# Substitutions in a minibinder against a flavodoxin-like protein

The target was a flavodoxin-like fold domain-containing protein from Coriobacteriales.

Target sequence: MAAPILVIVAHPDLAGASRVHKRWVEELARHADEFEVRDLYALYPGGTLDEVAVATERAALEEHGTVVFQFPVYWYSAPALLRTWTDEVYGFGWAYGGETAAPGEPGRALAGKHFAVAMSAGDIEANYCAEGTVGFTPSEVIVPFRATANYVGATCEPEPFALFGTENGLTDEELERSAAAYVSWLRGLPRG

Starting binder sequence: MSWREREAQRLIEALVDILVRRHGPARAPRIRRLVEELMRANPNATPAEAGRFADLVDEELAR

Modelled complex:
Amino acid sequence: MAAPILVIVAHPDLAGASRVHKRWVEELARHADEFEVRDLYALYPGGTLDEVAVATERAALEEHGTVVFQFPVYWYSAPALLRTWTDEVYGFGWAYGGETAAPGEPGRALAGKHFAVAMSAGDIEANYCAEGTVGFTPSEVIVPFRATANYVGATCEPEPFALFGTENGLTDEELERSAAAYVSWLRGLPRG
Amino acid sequence: MSWREREAQRLIEALVDILVRRHGPARAPRIRRLVEELMRANPNATPAEAGRFADLVDEELAR
């Protein structure tokens, strides 16, 4: 059987301020044989990762063929801890630096995996285009993730799963539909 | 296996690997026993909290 999809969640107040990401995580937990969630802000409330933390994150990544980054868009990027996590976890000699290594071996540990982004945005979808106030499509917003995957020998889903317009508030029905859509989208992703 | 069970196993293996690198492969069985004992006593330890377990094992091995 294929390994579960690993979902790395970065939300600084998941239990409190998050309606969307809390509800999405609750839905994923109902399908724990298909999805494994790592809540970065809960795991690392001090905002740093020591040697044990880095090793643990690397082990989690090694066990999964498909990895999803889930976060609210903050200034057209992810919350800061996801950047710290990436900087610390994707180290020389593990994620890169092994040009002759087989996929999955030291220096190419992420090669052959598939990555994807699931995000929420306060602004409406209509603004995410060349003619809109954002000026870039959702696919263009996630280019740093797409480029990172290319560099480490992985692939990245070119379009994010996205829920837009969250600053306008959501009905319970809209929230429930988003959670169901999210699971459906995850189930359609390539598997490792 | 649940997420918590996967996490506990990851923590054990991470700690053992780090400590074996520090202390040499000859001590690996003792290191594993000490780590497993600490993890049984602390079943909900996070990676952030587990870092101190390496220090505790270092201290025990120095006696």
């Amino acid at each position: 059987m294929a390994a579960p999809i690993l979902v790395i969640v970065a939300h600084p107040d998941l239990a409190g301020a998050s309606r969307v990401h809390k509800r999405w995580v609750e839905e994923l937990a109902r399908h724990a044989d298909e999805f494994e969630v790592r809540d970065l802000y809960a795991l690392y409330p001090g905002g740093t990762l020591d040697e044990v933390a880095v090793a643990t994150e690397r082990a989690a990544l090694e066990e999964h063929g498909t990895v999803v980054f889930q976060f609210p868009v903050y200034w057209y990027s992810a919350p800061a801890l996801l950047r710290t996590w990436t900087d610390e976890v994707y180290g020389f000699g593990w994620a890169y630096g092994g040009e002759t290594a087989a996929p999955g071996e030291p220096g190419r540990a992420l090669a052959g995996k598939h990555f994807a982004v699931a995000m929420s945005a306060g602004d409406i979808e209509a603004n995410y285009c060349a003619e809109g106030t954002v000026g870039f499509t959702p696919s263009e917003v996630i280019v740093p993730f797409r480029a990172t995957a290319n560099y480490v020998g992985a692939t990245c889903e070119p379009e994010p799963f996205a829920l837009f317009g969250t600053e306008n508030g959501l009905t319970d029905e809209e929230l429930e539909r988003s959670a169901a859509a999210y699971v459906s989208w995850l189930r359609g992703l390539p598997r490792g | 296996m649940s997420w918590r069970e996967r996490e506990a196993q990851r923590l054990i293996e991470a700690l053992v690997d780090i400590l074996v690198r520090r202390h040499g492969p000859a001590r690996a069985p003792r290191i594993r026993r000490l780590v497993e004992e600490l993890m049984r006593a602390n079943p909900n330890a996070t990676p952030a909290e587990a870092g101190r377990f390496a220090d505790l094992v270092d201290e025990e091995l120095a006696r």

All structures and binding effects described here were computed, and only experiments could confirm them.

## Candidate 1: Leu11Lys

Leu11, in the binder's first helix, rested against target Thr56. Replacing it with lysine was predicted to impair binding, so the starting design remained the parent. No reliable bound structure emerged, but a charged amine may have been costly to hold where a nonpolar side chain had sat.

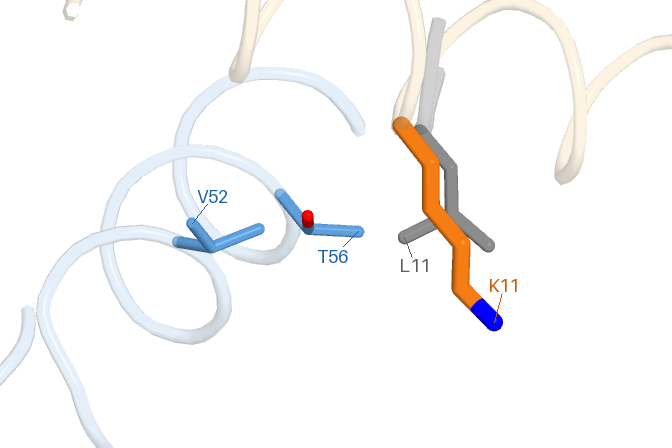
Leu11Lys near target Val52 and Thr56, with the old side chain in gray, the new one in orange and target residues in blue. In every panel, a dashed line is a polar contact in that particular model; the text goes by what most predictions agree on, which may be fewer bonds.

## Candidate 2: Leu11Asn

The same leucine beside target Thr56 became asparagine. This candidate came out far behind in the prediction and was dropped. Its placement on the target was uncertain. Asparagine is short, polar and poor at forming helices, so it may have weakened both the local packing and the helix.

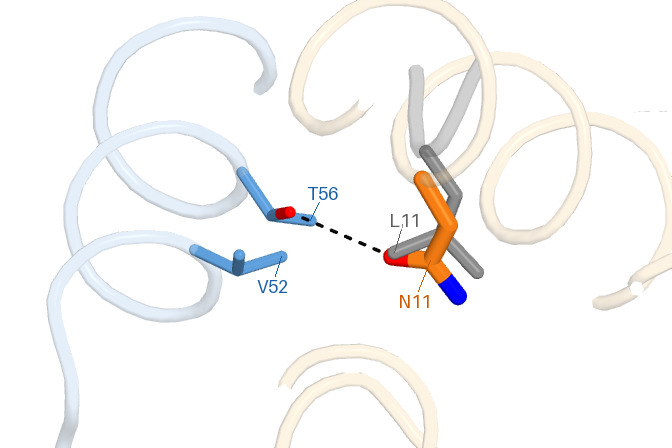
Leu11Asn beside target Val52 and Thr56.

## Candidate 3: Leu11Ile and Ala14Leu

Two first-helix residues changed together: Leu11, which touched target Thr56, and Ala14, which touched target Ala55. The pair was expected to reduce affinity sharply and was not kept. The model gave no dependable contacts. Two facing alanines let helices approach closely, so leucine at position 14 might have crowded the interface, although this candidate alone could not separate the substitutions.

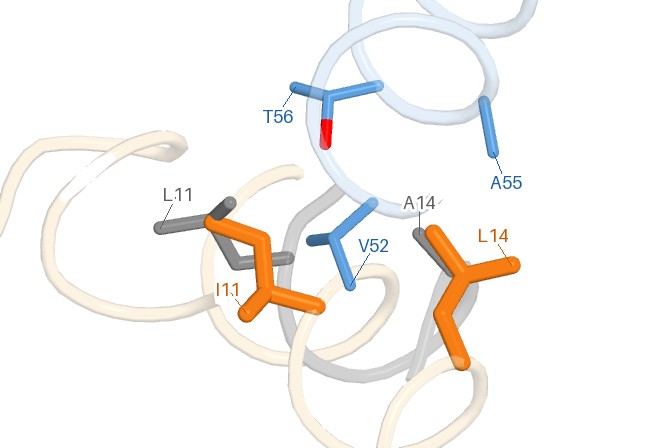
Ala14Leu and Leu11Ile with target Val52, Ala55 and Thr56.

## Candidate 4: Trp3Val, Leu15Val and Arg22Tyr

Binder Trp3 lay against target Ala29, Phe35, Glu36 and Val37 and hydrogen-bonded to the Phe35 backbone. Farther along the first helix, Leu15 touched target Val52, and Arg22 formed a salt bridge with target Glu51. The substitutions were predicted to impair binding severely, and the parent stood. The complex could not be modelled with confidence. Smaller side chains and the loss of a charge pair could each have contributed.

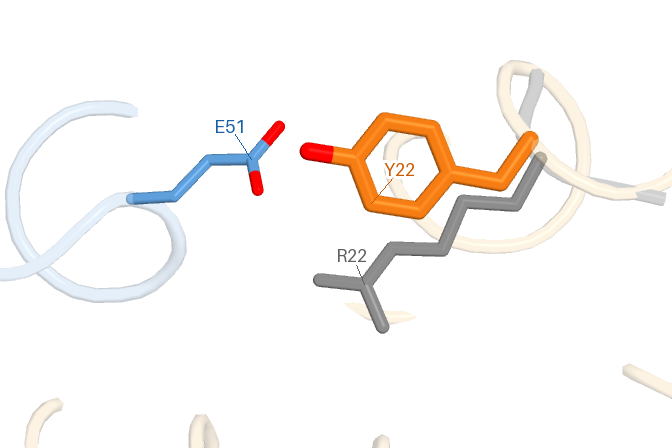
Arg22Tyr near target Glu51, with the candidate overlaid on the parent's pose.

## Candidate 5: Leu11Ile

Binder Leu11, the neighbor of target Thr56, became isoleucine with no other change. This was predicted to improve binding greatly, and the candidate became the parent.

Ile11 only grazed Thr56, and binder Arg10 stopped packing against target Glu63, so the contacts did not explain the gain. Isoleucine stays nonpolar, unlike lysine or asparagine, and its branch near the backbone may have fitted better than leucine's shape. Candidate 3 differed from this one only by Ala14Leu, which tied its poor showing to that substitution.

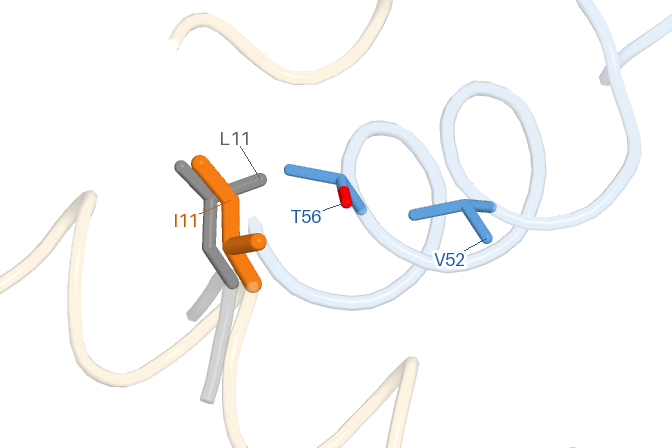
Leu11Ile next to target Val52 and Thr56.

## Candidate 6: Ala48Trp

Ala48, near the start of the binder's third helix, touched Tyr44 in a target loop. With tryptophan there, the candidate came out behind in the prediction and was set aside. Trp48 reached target Tyr44 and Pro45, and binder Thr46 gained contact with target Leu43. The added contacts did not account for the result; perhaps accommodating the large ring cost more than it returned.

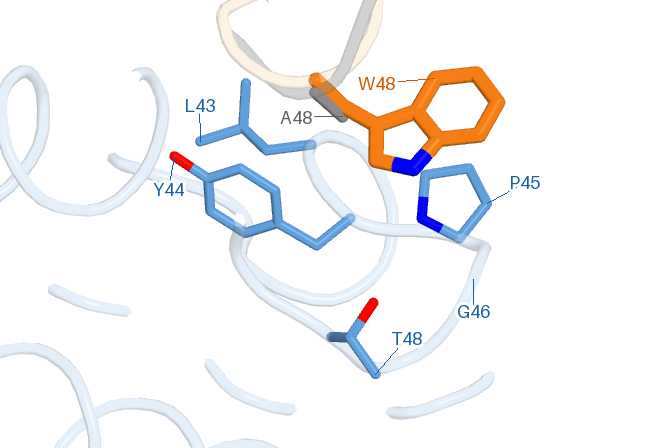
Ala48Trp against target Leu43, Tyr44, Pro45, Gly46 and Thr48.

## Candidate 7: Glu7Leu, Leu15Pro and Pro47Leu

In the binder's first helix, Glu7 paired with target Arg38 and Leu15 touched target Val52. In the third, Pro47 nestled against target Tyr44, Ala53 and Thr56. Changing all three was expected to reduce affinity greatly, leaving the parent in place. No trustworthy arrangement was found. Leucine cannot form a salt bridge, proline tends to disrupt the middle of a helix, and the fit at position 47 may also have suffered.

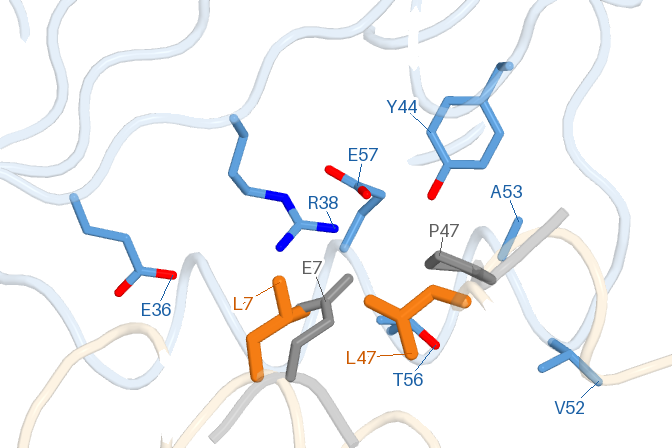
Pro47Leu and Glu7Leu superimposed on the parent's pose, near target Arg38, Tyr44, Ala53 and Thr56.

## Candidate 8: His23Asn and Ala54Leu

Neither His23 in the binder's first helix nor Ala54 in its third had a lasting contact with the target. The substitutions were expected to enhance affinity, and both were carried forward. Asn23 still made no consistent contact, whereas Leu54 reached target Val52. Extra nonpolar cover for that valine was a plausible reason, though an indirect effect of Asn23 could not be excluded.

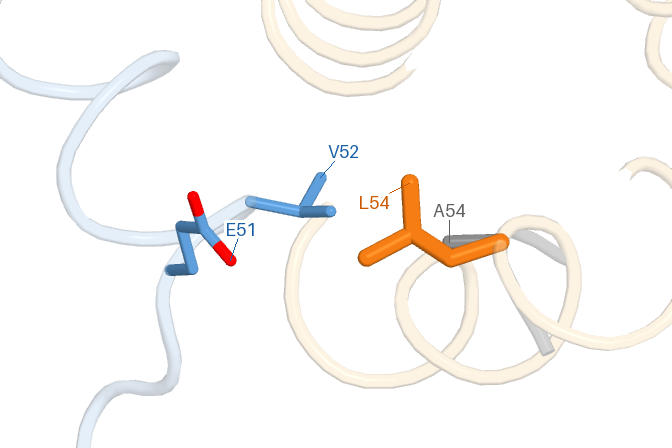
Ala54Leu beside target Glu51 and Val52.

## Candidate 9: Glu7Gln, Ile18Asn and Leu54Tyr

Binder Glu7 formed the salt bridge to target Arg38, first-helix Ile18 lay against target Glu51 and Val52, and binder Leu54 touched the same valine. The candidate came out far behind in the prediction and was discarded. Its binding geometry remained unresolved. Neutralizing Glu7 probably weakened the attraction to Arg38, while a polar asparagine and a bulkier tyrosine may have disturbed the packing around Val52.

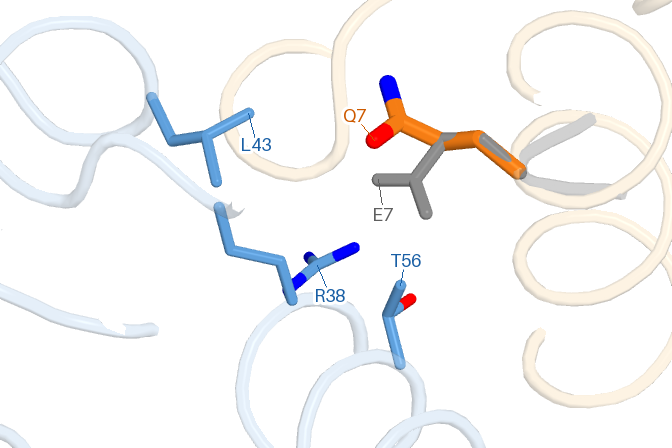
Glu7Gln placed on the parent's pose, with target Arg38, Leu43 and Thr56.

## Candidate 10: Arg6Leu, Ile11Glu and Ala50Met

In this parent, first-helix Arg6 formed a salt bridge with target Glu63. Binder Ile11 brushed target Thr56, and third-helix Ala50 lightly touched target Val52. The combination was predicted to impair binding severely and was not adopted. No clear binding mode appeared. Removing a positive charge and adding a negative one probably suited this largely acidic surface poorly, and methionine may have added crowding.

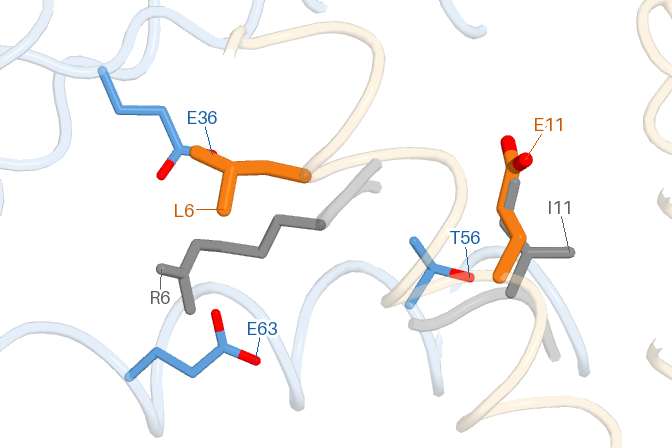
Arg6Leu and Ile11Glu with target Glu36, Thr56 and Glu63.

## Candidate 11: Glu7Met and Ile18Phe

These substitutions replaced binder Glu7, the partner of target Arg38, and binder Ile18, which rested on target Glu51 and Val52. They were expected to reduce affinity sharply, so the parent was retained. The model could not settle on a placement. Methionine offered no charge to the arginine, and phenylalanine, though hydrophobic, may have been the wrong shape. Either could have caused the loss.

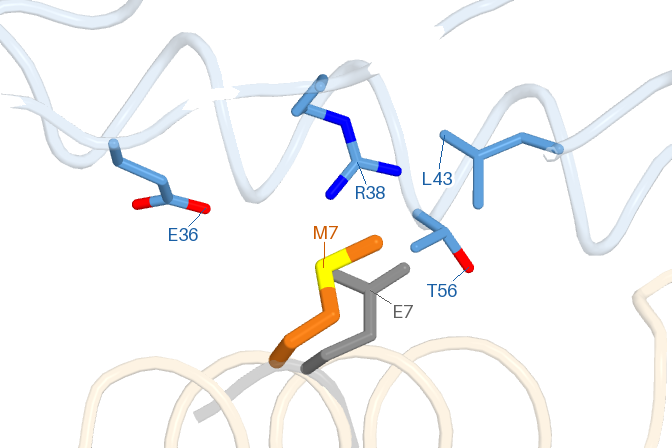
Glu7Met overlaid on the parent's pose, among target Glu36, Arg38, Leu43 and Thr56.

## Candidate 12: Arg10Leu, Ile18Lys and Gly51Val

Arg10, in the binder's first helix, bridged target Glu36 and Glu63 and lay across target Ala59 and Ala60, close to the like charge of target Arg38. Binder Ile18 touched target Glu51 and Val52, while third-helix Gly51 skimmed target Asp50 and Val52. The candidate came out far behind in the prediction and went no further. With no credible complex to inspect, the loss of Arg10's salt bridges was one likely cause, and a charge beside nonpolar Val52 was another.

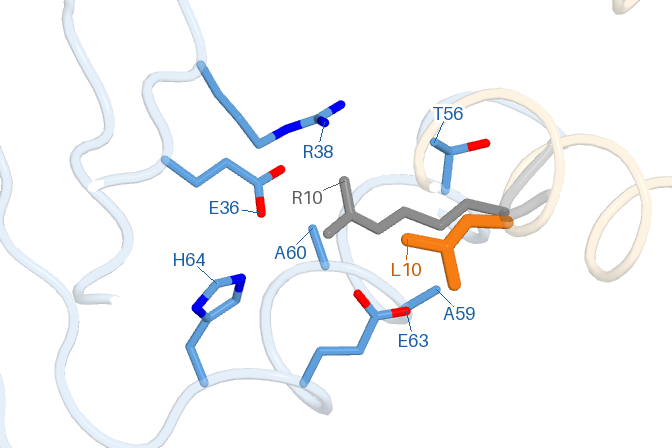
Arg10Leu mapped onto the parent's pose, with target Glu36, Arg38, Ala59, Ala60 and Glu63.

## Candidate 13: Arg22Lys and Leu54Ala

Binder Arg22 paired with target Glu51, and binder Leu54 leaned on target Val52. Shortening both was predicted to impair binding, and neither change was kept. Lys22 and Ala54 each lacked a persistent target contact, so conserving the positive charge had not conserved the salt bridge. The result fitted a useful role for Leu54, but the two losses could not be weighed separately.

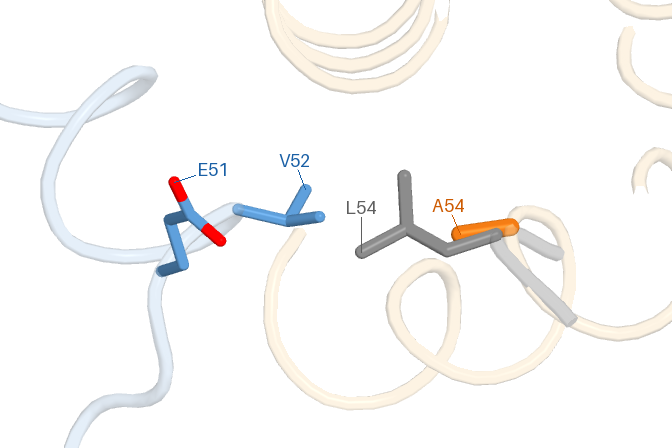
Leu54Ala near target Glu51 and Val52.

## Candidate 14: Glu7Asp

Binder Glu7, salt-bridged to target Arg38, was shortened by one methylene group. Predicted binding was essentially unchanged, and the parent kept its glutamate. Asp7 still formed the bridge, suggesting that charge mattered more here than length. That agreed with the poor predictions for leucine, glutamine and methionine at this position, although each had come with other substitutions.

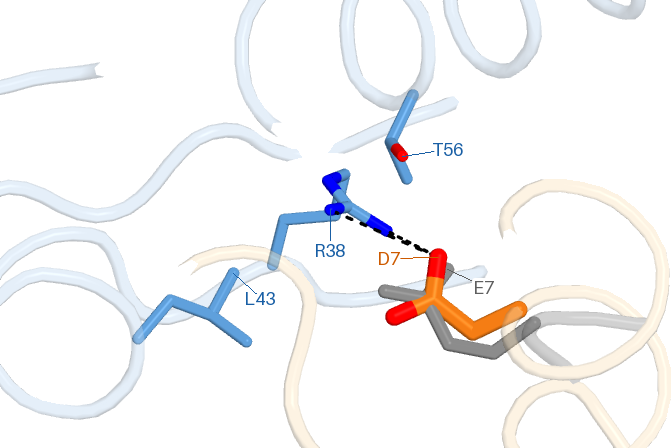
Glu7Asp with target Arg38, Leu43 and Thr56.

## Candidate 15: Arg10Leu, Arg22Asn and Thr46Trp

Binder Arg10 paired with target Glu36 and Glu63, and binder Arg22 with target Glu51. Thr46, in the loop before the binder's third helix, just reached target Leu43. Replacing them was expected to reduce affinity greatly, and the parent stayed. The new contacts could not be established. Losing salt bridges at two separate points along the first helix was a likely cause, with the effect of the tryptophan unknown.

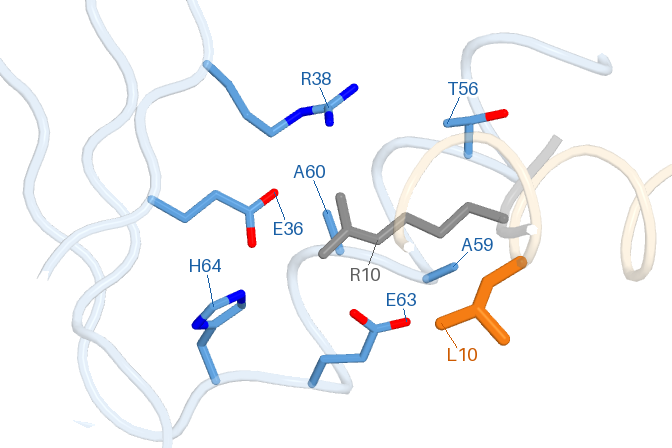
Arg10Leu superimposed on the parent's pose, facing target Glu36, Ala59, Ala60 and Glu63.

## Candidate 16: Trp3His and Pro47Asp

In this parent, binder Trp3 touched target Glu36, and binder Pro47 sat against target Tyr44, Ala53 and Thr56. The pair of substitutions was predicted to impair binding severely and was rejected. No convincing bound orientation resulted. Aspartate may have forced a charge into a snug site suited to proline's nonpolar ring, though the smaller side chain at position 3 could also have mattered.

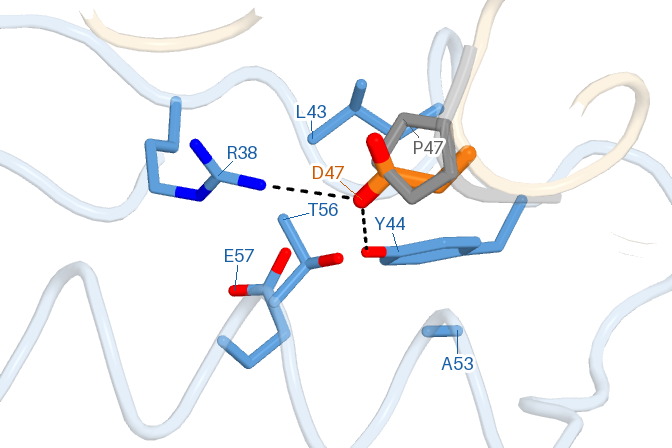
Pro47Asp among target Leu43, Tyr44, Ala53, Thr56 and Glu57.

## Candidate 17: Leu15Asn

Binder Leu15, which lay against target Val52, became asparagine. The candidate came out behind in the prediction, so leucine was retained. Asn15 still touched Val52, which pointed to the chemistry of the contact as the likely problem. An amide pressed against a valine side chain gives up hydrogen bonds to water and receives none in return.

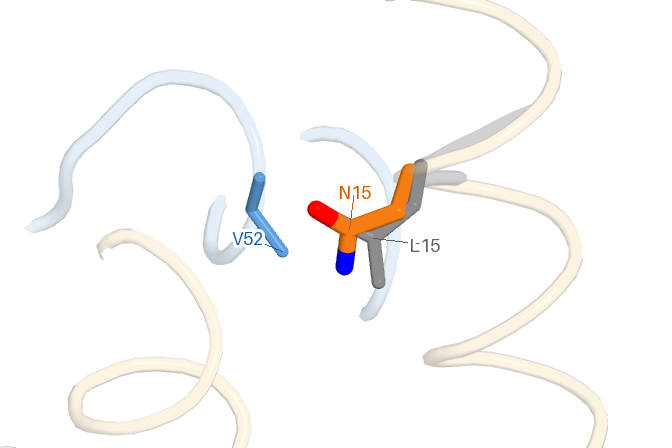
Leu15Asn beside target Val52.

## Candidate 18: Ile12Thr, Arg27Tyr and Gly51Phe

Ile12 in the binder's first helix and Arg27 in its second made no regular contact with the target, while binder Gly51 only grazed target Asp50 and Val52. Together the substitutions were predicted to improve binding, and all were kept.

Phe51 packed against Asp50 and Val52, whereas Thr12 and Tyr27 formed no stable target contacts. Binder Pro47 also gained contact with target Val52, and binder Ala48 lost its contact with target Tyr44. The phenyl ring may have filled a gap, and replacing glycine may have steadied the helix, but the other two substitutions could have shared in the gain.

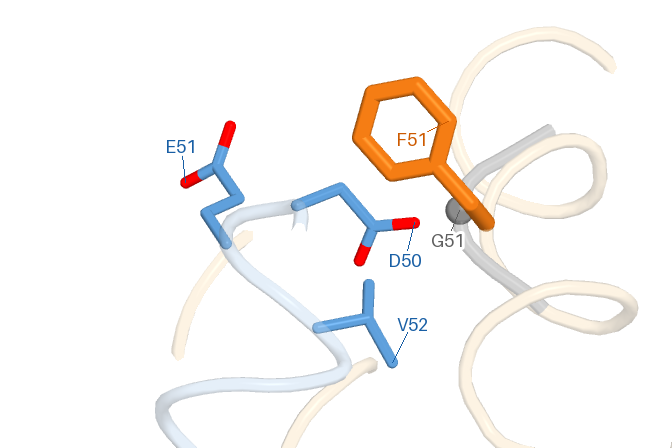
Gly51Phe with target Asp50, Glu51 and Val52.

## The resulting design

Candidate 18 was the best overall and came out far ahead of the starting design in the prediction. It carried Leu11Ile, Ile12Thr, His23Asn, Arg27Tyr, Gly51Phe and Ala54Leu, and its interface was modelled with confidence.

Final binder sequence: MSWREREAQRITEALVDILVRRNGPAYAPRIRRLVEELMRANPNATPAEAFRFLDLVDEELAR

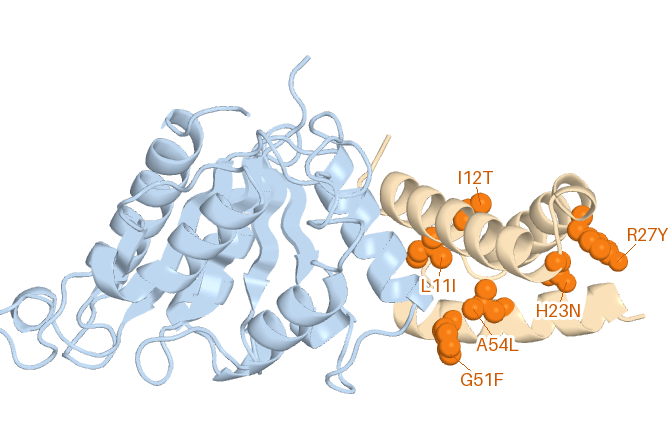
The final complex, with the target in pale blue, the binder in pale orange and side chains that differ from the start as orange spheres.

## What this target wants from a binder

The predictions favored a nonpolar cluster around target Val52, built from binder Leu15, Ile18, Pro47, Phe51 and Leu54. Compact Pro47 also met target Tyr44, Ala53 and Thr56. Size and shape mattered nearby: at binder position 11, isoleucine was preferred to leucine, lysine and asparagine, and at position 14, opposite target Ala55, alanine was strongly preferred to leucine.

Around that cluster, the favored designs kept complementary charges. Binder Arg6 and Arg10 faced the target's Glu36 and Glu63, binder Arg22 met target Glu51, and either glutamate or aspartate at binder position 7 paired with target Arg38. Every candidate that removed one of these charges fell far behind in the prediction, although always with other substitutions present.

The predictions argued against polar side chains at binder positions 11 and 15 and against bulk at 14 and 48. The larger side chains that were kept at the interface came in combination with other changes, and both added nonpolar surface against target Val52 where the binder had offered only glycine or alanine.